# Varying a nanobody against an Arabidopsis rhodanese-like protein

The target is Rhodanese-like domain-containing protein 15, chloroplastic, from Arabidopsis thaliana.

Target sequence: AVKIPTSVPVRVARELAQAGYRYLDVRTPDEFSIGHPTRAINVPYMYRVGSGMVKNPSFLRQVSSHFRKHDEIIIGCESGQMSFMASTDLLTAGFTAITDIAGGYVAWTENELPVEE

Starting nanobody, numbered sequentially along the chain: EVQLLESGGGLVQPGGSLRLSCAASGFTFSFYEMSWVRQAPGKGPEWVSGINYYGGYTYYADSVQGRFTISRDNSKNTLYLQMNSLRAEDTAVYYCARTYLFGGEVKEDDDGGNSRGQGTLVTVSS

Nothing here has been assayed: all structures and effects on binding are a model's predictions.

## The binder's aromatic residues and the contact with target R11

The first design makes the substitutions Y53H and D111E, and the predicted verdict on binding is unfavorable. In the starting binder, which is the incumbent to beat, Y53 of CDR2 rests against target G80, A102 and G103 and hydrogen-bonds to target D100. Binder D111, in CDR3, forms a salt bridge with target R11. Histidine may be too short to do the tyrosine's job, but the new complex cannot be placed reliably, and this design alone does not separate the substitutions.

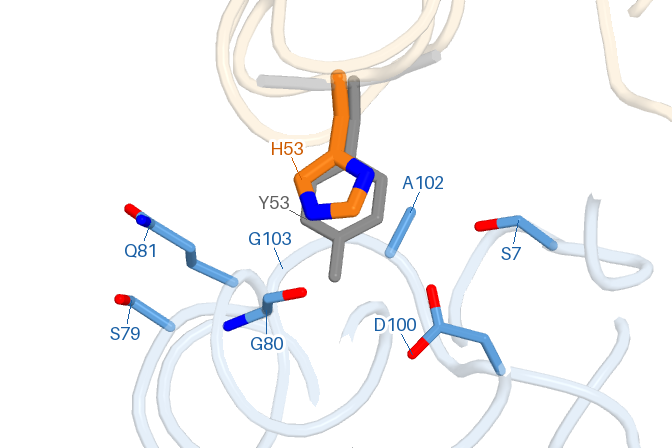
Y53H near target G80, D100, A102 and G103, with the old side chain gray, the new one orange and target residues blue. Throughout, dashed lines are the polar contacts of just the one model drawn; the text follows the consensus of the predictions, so the two can differ.

Given F31Y alone, the model expects diminished binding. Binder F31, in CDR1, lies against target G103 and the helical residues V106, A107 and E110. Tyrosine adds only a hydroxyl, so there may be little room for a polar extension at the ring's tip. The new pose is too uncertain to confirm this.

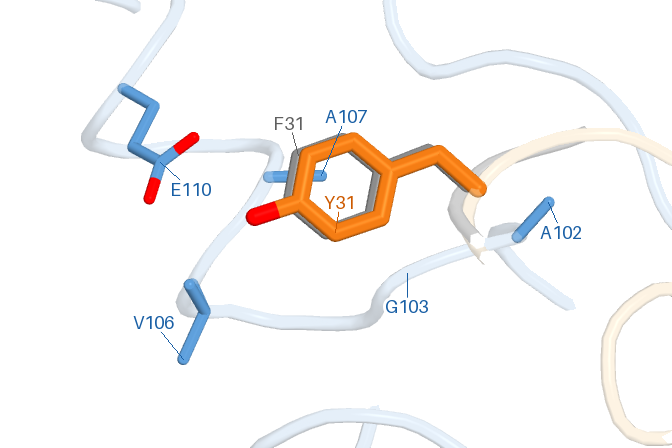
F31Y beside target G103, V106, A107 and E110.

The pair F31L and Y57I is annotated as affinity-reducing in the prediction. It removes the ring facing that target helix, along with the CDR2 ring that contacts target I4 and F84. Both replacements are hydrophobic, which suggests that shape matters at one or both sites, although no dependable pose shows which.

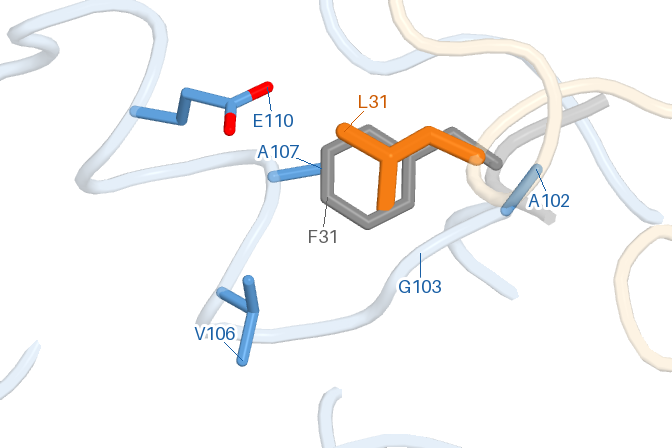
F31L with target G103, V106, A107 and E110.

Carrying only D111E, the binder is predicted to be about as strong as the incumbent, which stays in place. The longer acid still touches target R11 but loses the salt bridge. Elsewhere, binder Y32 gains a hydrogen bond to R11, binder R98 brings a like charge near that arginine, and binder Y53 loses its hydrogen bond to target D100. Gains and losses may roughly cancel. This makes Y53H the likelier cause of the first design's decline.

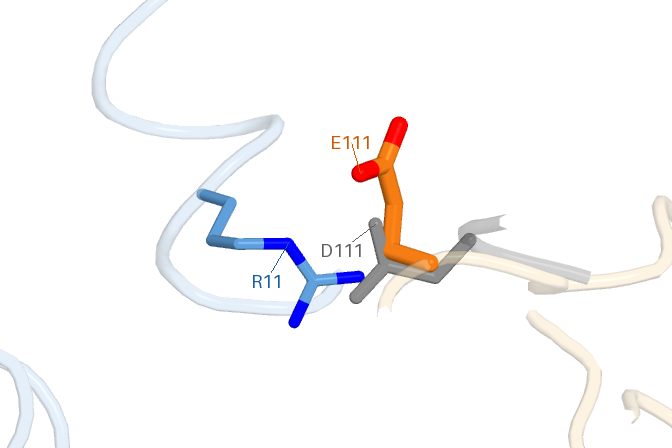
D111E next to target R11.

When Y53L and D109W are evaluated together, they hurt computed binding severely. Leucine cannot supply the tyrosine's hydrogen bond to target D100, and tryptophan removes the charge with which binder D109, in CDR3, pairs with target R11. Either loss could matter, and the model gives no trustworthy account of the new contacts.

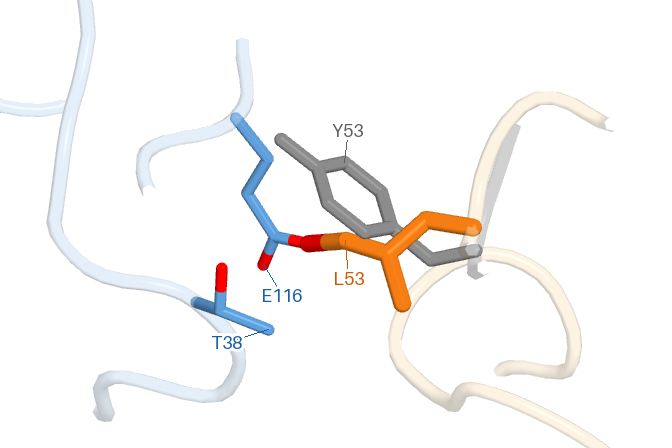
Y53L with the old binder laid onto the new pose, showing target T38 and E116.

For S30Q with Y53Q, the model's guess is that binding weakens greatly. Binder S30, in CDR1, only grazes target G103, so the well-connected Y53 is the stronger suspect. Glutamine can form hydrogen bonds but has no ring to lay over the target's small glycine and alanine residues. Without a reliable pose, this remains an inference.

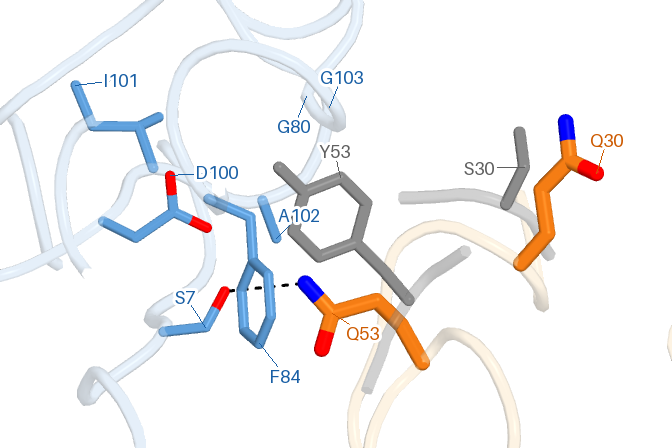
Y53Q and S30Q near target S7, G80, F84, D100 and G103.

Looking at Y53L with D111Y, the predicted verdict is strongly unfavorable. The new side chains can reproduce neither the hydrogen bond to target D100 nor the salt bridge from position 111 to target R11, and their placement is unresolved. Y53L has now fared badly with different partners, which points toward position 53 without isolating it.

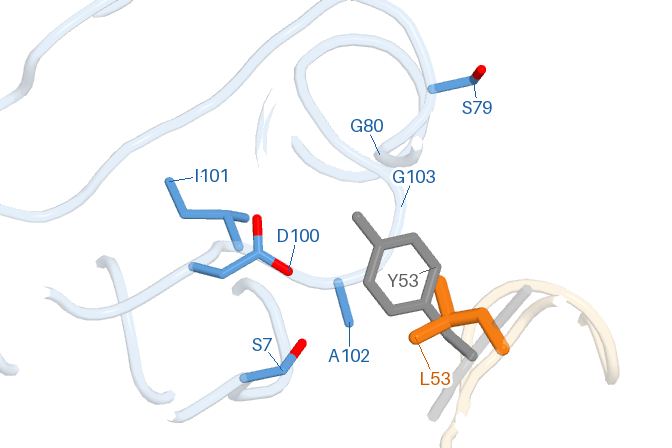
Y53L among target S7, G80, D100, A102 and G103.

## CDR3 and the target's N-terminal strand

Given L101T, the model expects improved binding, and this design becomes the incumbent. Binder L101, in CDR3, leans on target I4, whereas threonine lightly brushes the strand formed by target T6, S7 and V8. Binder Y53 also stops packing against target G80. These contacts do not readily explain the gain, though a small, β-branched side chain with a hydroxyl may sit more comfortably beside a strand. L101T is carried forward.

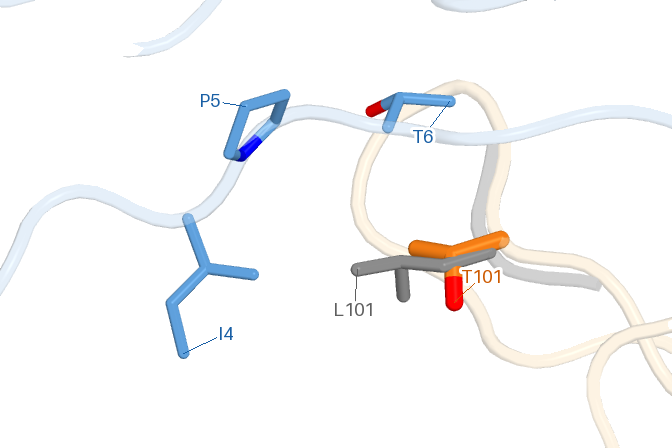
L101T alongside target I4, P5 and T6.

## The target's helices and neighboring loops

The predicted annotation for F31S with D111Y is affinity-neutral, so neither is kept. Serine only skims target A102, G103 and A107, while tyrosine lies against target R11 without a salt bridge. Binder T28 gains a hydrogen bond to target E110, which may offset some of the lost packing. In this combination, at least, neither the ring at binder position 31 nor the charge at 111 appears essential.

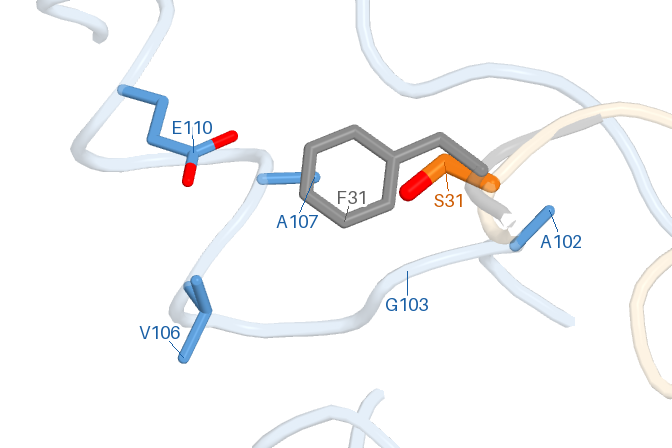
F31S facing target A102, G103, V106, A107 and E110.

Carrying Y53M and D111Q, the binder is expected to be far weaker than the incumbent. There, binder Y53 fits against target S7, D100 and A102 and hydrogen-bonds to D100 and the backbone of target G80. Flexible methionine offers neither ring nor hydroxyl, and glutamine removes a charge facing target R11. No credible pose emerges, but the earlier tolerance at position 111 suggests that Y53M costs more.

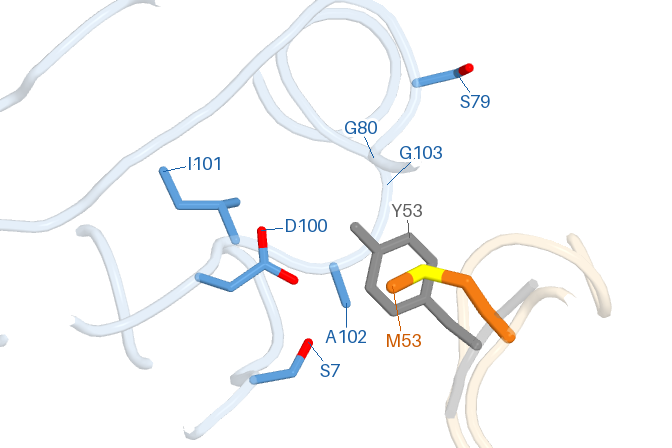
Y53M near target S7, G80, D100 and A102.

Evaluated as a pair, F31I and N52M sharply hurt predicted binding. Isoleucine puts a branched side chain where the flat F31 meets the target helix. Methionine lengthens a CDR2 residue that only just reaches target F84. Either might fit poorly, but the modelled complex is too uncertain to tell.

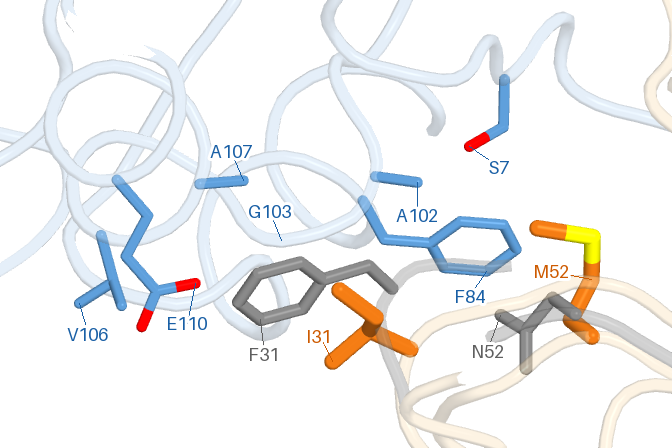
F31I and N52M with target F84, G103, V106, A107 and E110.

The model's guess for Y53N with Y57W is that binding weakens. Asparagine keeps contact with target A102 but lacks the tyrosine's hydrogen bonds to target G80 and D100. Tryptophan stays on target F84 and trades target I4 for P5. Binder T28 gains a hydrogen bond to target E110, and binder T101 reaches target I4, but these additions apparently fall short of repaying the losses.

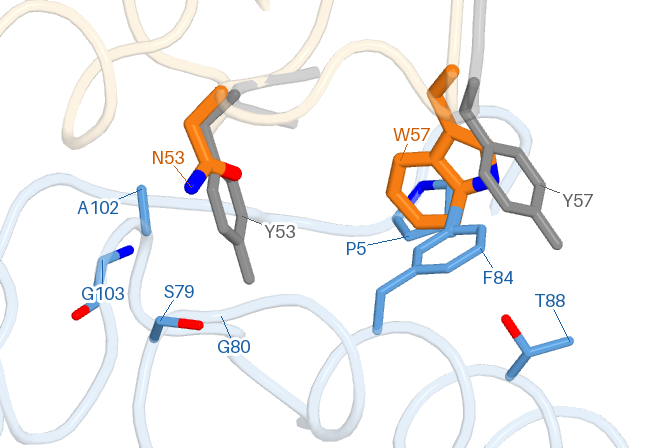
Y53N and Y57W beside target P5, G80, F84 and A102.

For F31V with Y53I, the computed verdict on binding is strongly unfavorable. Aromatic rings that cover adjoining surfaces, from target D100 to E110, both become smaller, β-branched side chains. Their new contacts cannot be read with confidence, but reduced coverage and the missing tyrosine hydroxyl are plausible causes.

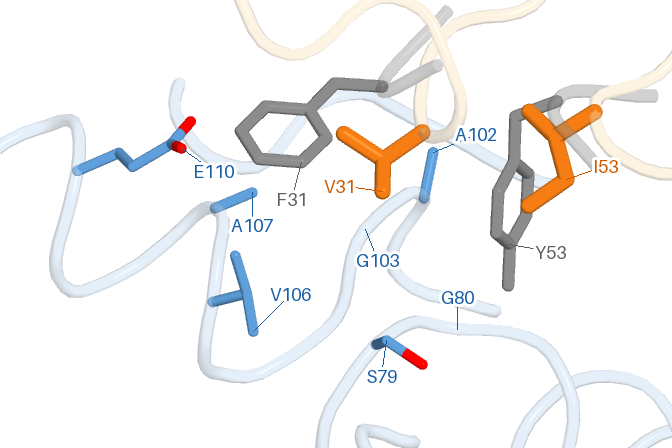
Y53I and F31V near target G80, A102, G103, V106 and E110.

Given Y100N and T101Q, the model expects greatly diminished binding. Binder Y100, in CDR3, covers a hydrophobic patch made of target V8, P9 and V12, which a short, polar asparagine is unlikely to match. Glutamine also replaces the compact threonine beside the target strand. The pose is unreliable, and either substitution could be responsible.

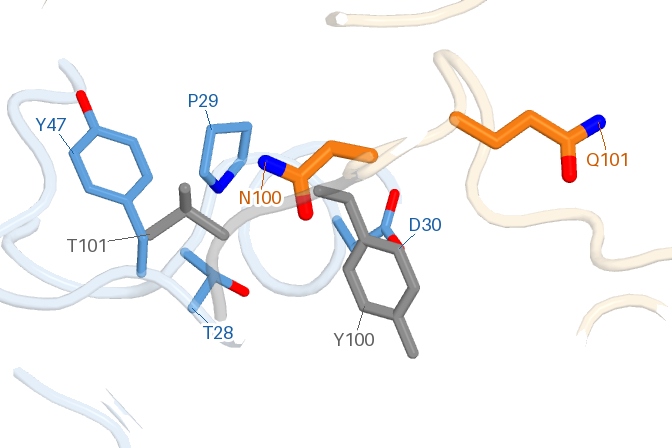
Y100N and T101Q with the old binder laid onto the new pose, showing target T28, P29, D30 and Y47.

F31D with G56D is annotated as affinity-reducing by the model. Aspartate at binder position 31 gives up the ring's packing and puts a negative charge near target E110, where repulsion is likely. Binder G56, in CDR2, has no stable target contact, and its replacement merely grazes target G80 and Q81. Among other shifts, binder Y54 gains a hydrogen bond to target Q81, while binder Y53 loses its bond to target D100.

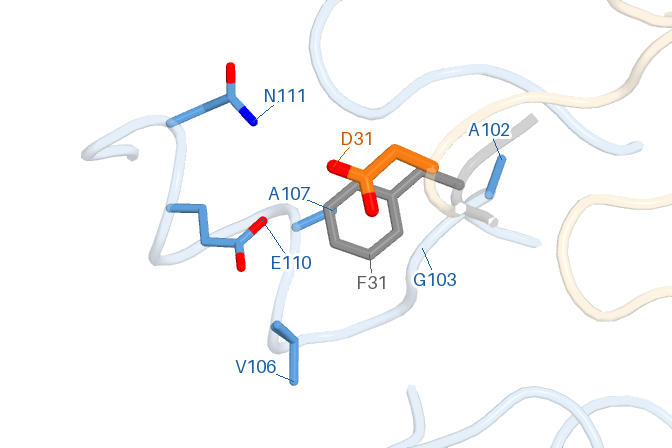
F31D with target G103, V106, A107, E110 and N111.

## CDR2 and the surface around target Q81 and F84

Carrying N52L and Y54T, the binder is predicted to be stronger than the incumbent and takes its place. Leucine settles against target F84, which asparagine hardly reaches. Threonine gives up the tyrosine's contact with F84 but lies against target G80 and Q81 and hydrogen-bonds to Q81. Binder Y57 loses contact with target I4. The pair plausibly matches a hydrophobic side chain to the target's ring and a hydroxyl to its amide, though neither substitution can be credited separately.

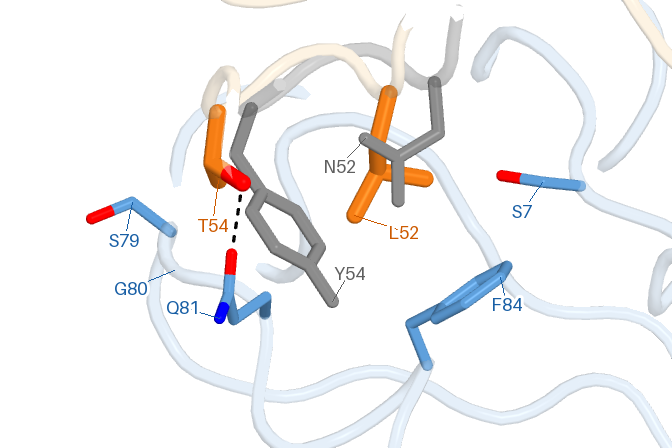
Y54T and N52L beside target G80, Q81 and F84.

Evaluated on this incumbent, F31H and T54F greatly help predicted binding, and both are kept. Histidine preserves the packing against target G103, V106 and A107 and adds a hydrogen bond to target E110. Phenylalanine gives up threonine's hydrogen bond but spans target Q81 and F84. Nearby, binder L52 reaches target P5, binder Y53 hydrogen-bonds to target S83, and binder Y57 bonds to the backbone of target K3, while binder F102 leaves target T6. A compact polar ring seems well suited to a helix face with an acidic edge, but the gain belongs to the pair.

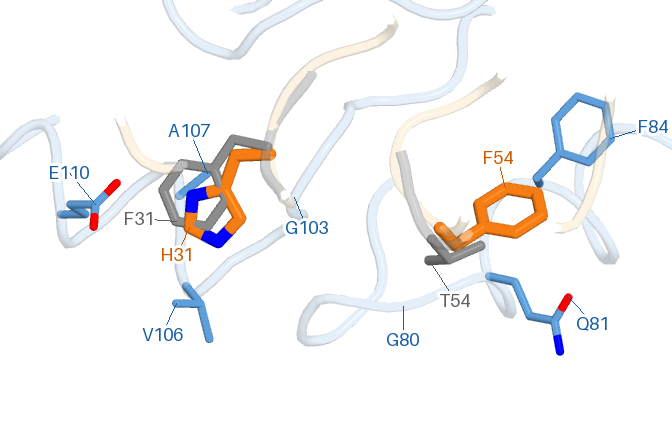
F31H and T54F with target Q81, F84, G103, V106, A107 and E110.

## The whole interface

The best design carries F31H, N52L, Y54F and L101T relative to the start, and is predicted to bind far better.

Final sequence: EVQLLESGGGLVQPGGSLRLSCAASGFTFSHYEMSWVRQAPGKGPEWVSGILYFGGYTYYADSVQGRFTISRDNSKNTLYLQMNSLRAEDTAVYYCARTYTFGGEVKEDDDGGNSRGQGTLVTVSS

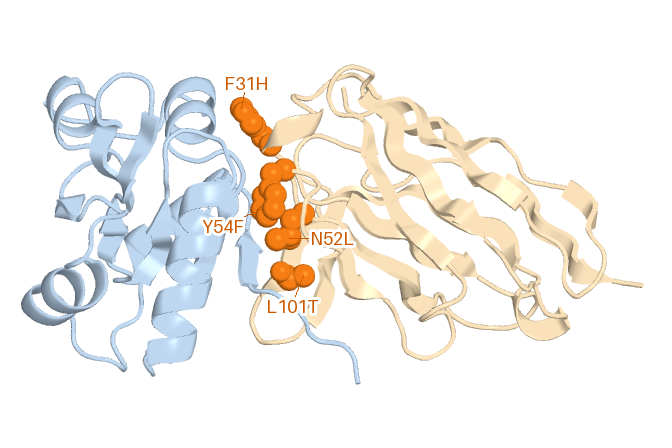
The final complex, with the target pale blue, the binder pale orange and side chains that differ from the start as orange spheres.

In CDR2, the predictions favor tyrosine at binder position 53, where it covers target A102 and G103 and hydrogen-bonds to target G80, S83 and D100. Every design replacing it fares worse, although each also carries another substitution. Around target F84, the favored arrangement is a hydrophobic cluster of binder L52, F54 and Y57.

In CDR3, the predictions favor threonine over leucine at position 101, the only gain traced to a single substitution. In the final model, T101 hydrogen-bonds to the backbone of target P5 and S7. Its aromatic neighbors Y100 and F102 cover the hydrophobic surface around target V8, V12 and L16. Binder D111 pairs with target R11, but that salt bridge appears dispensable.

In CDR1, the favored design has histidine at position 31, packing against the target helix while bonding to its E110, and serine is tolerated there in one pairing. The predictions argue against tyrosine at this position and, less directly, against an acid or a branched aliphatic side chain. They also discourage replacing binder Y53, or exchanging Y100 and T101 together for amide side chains.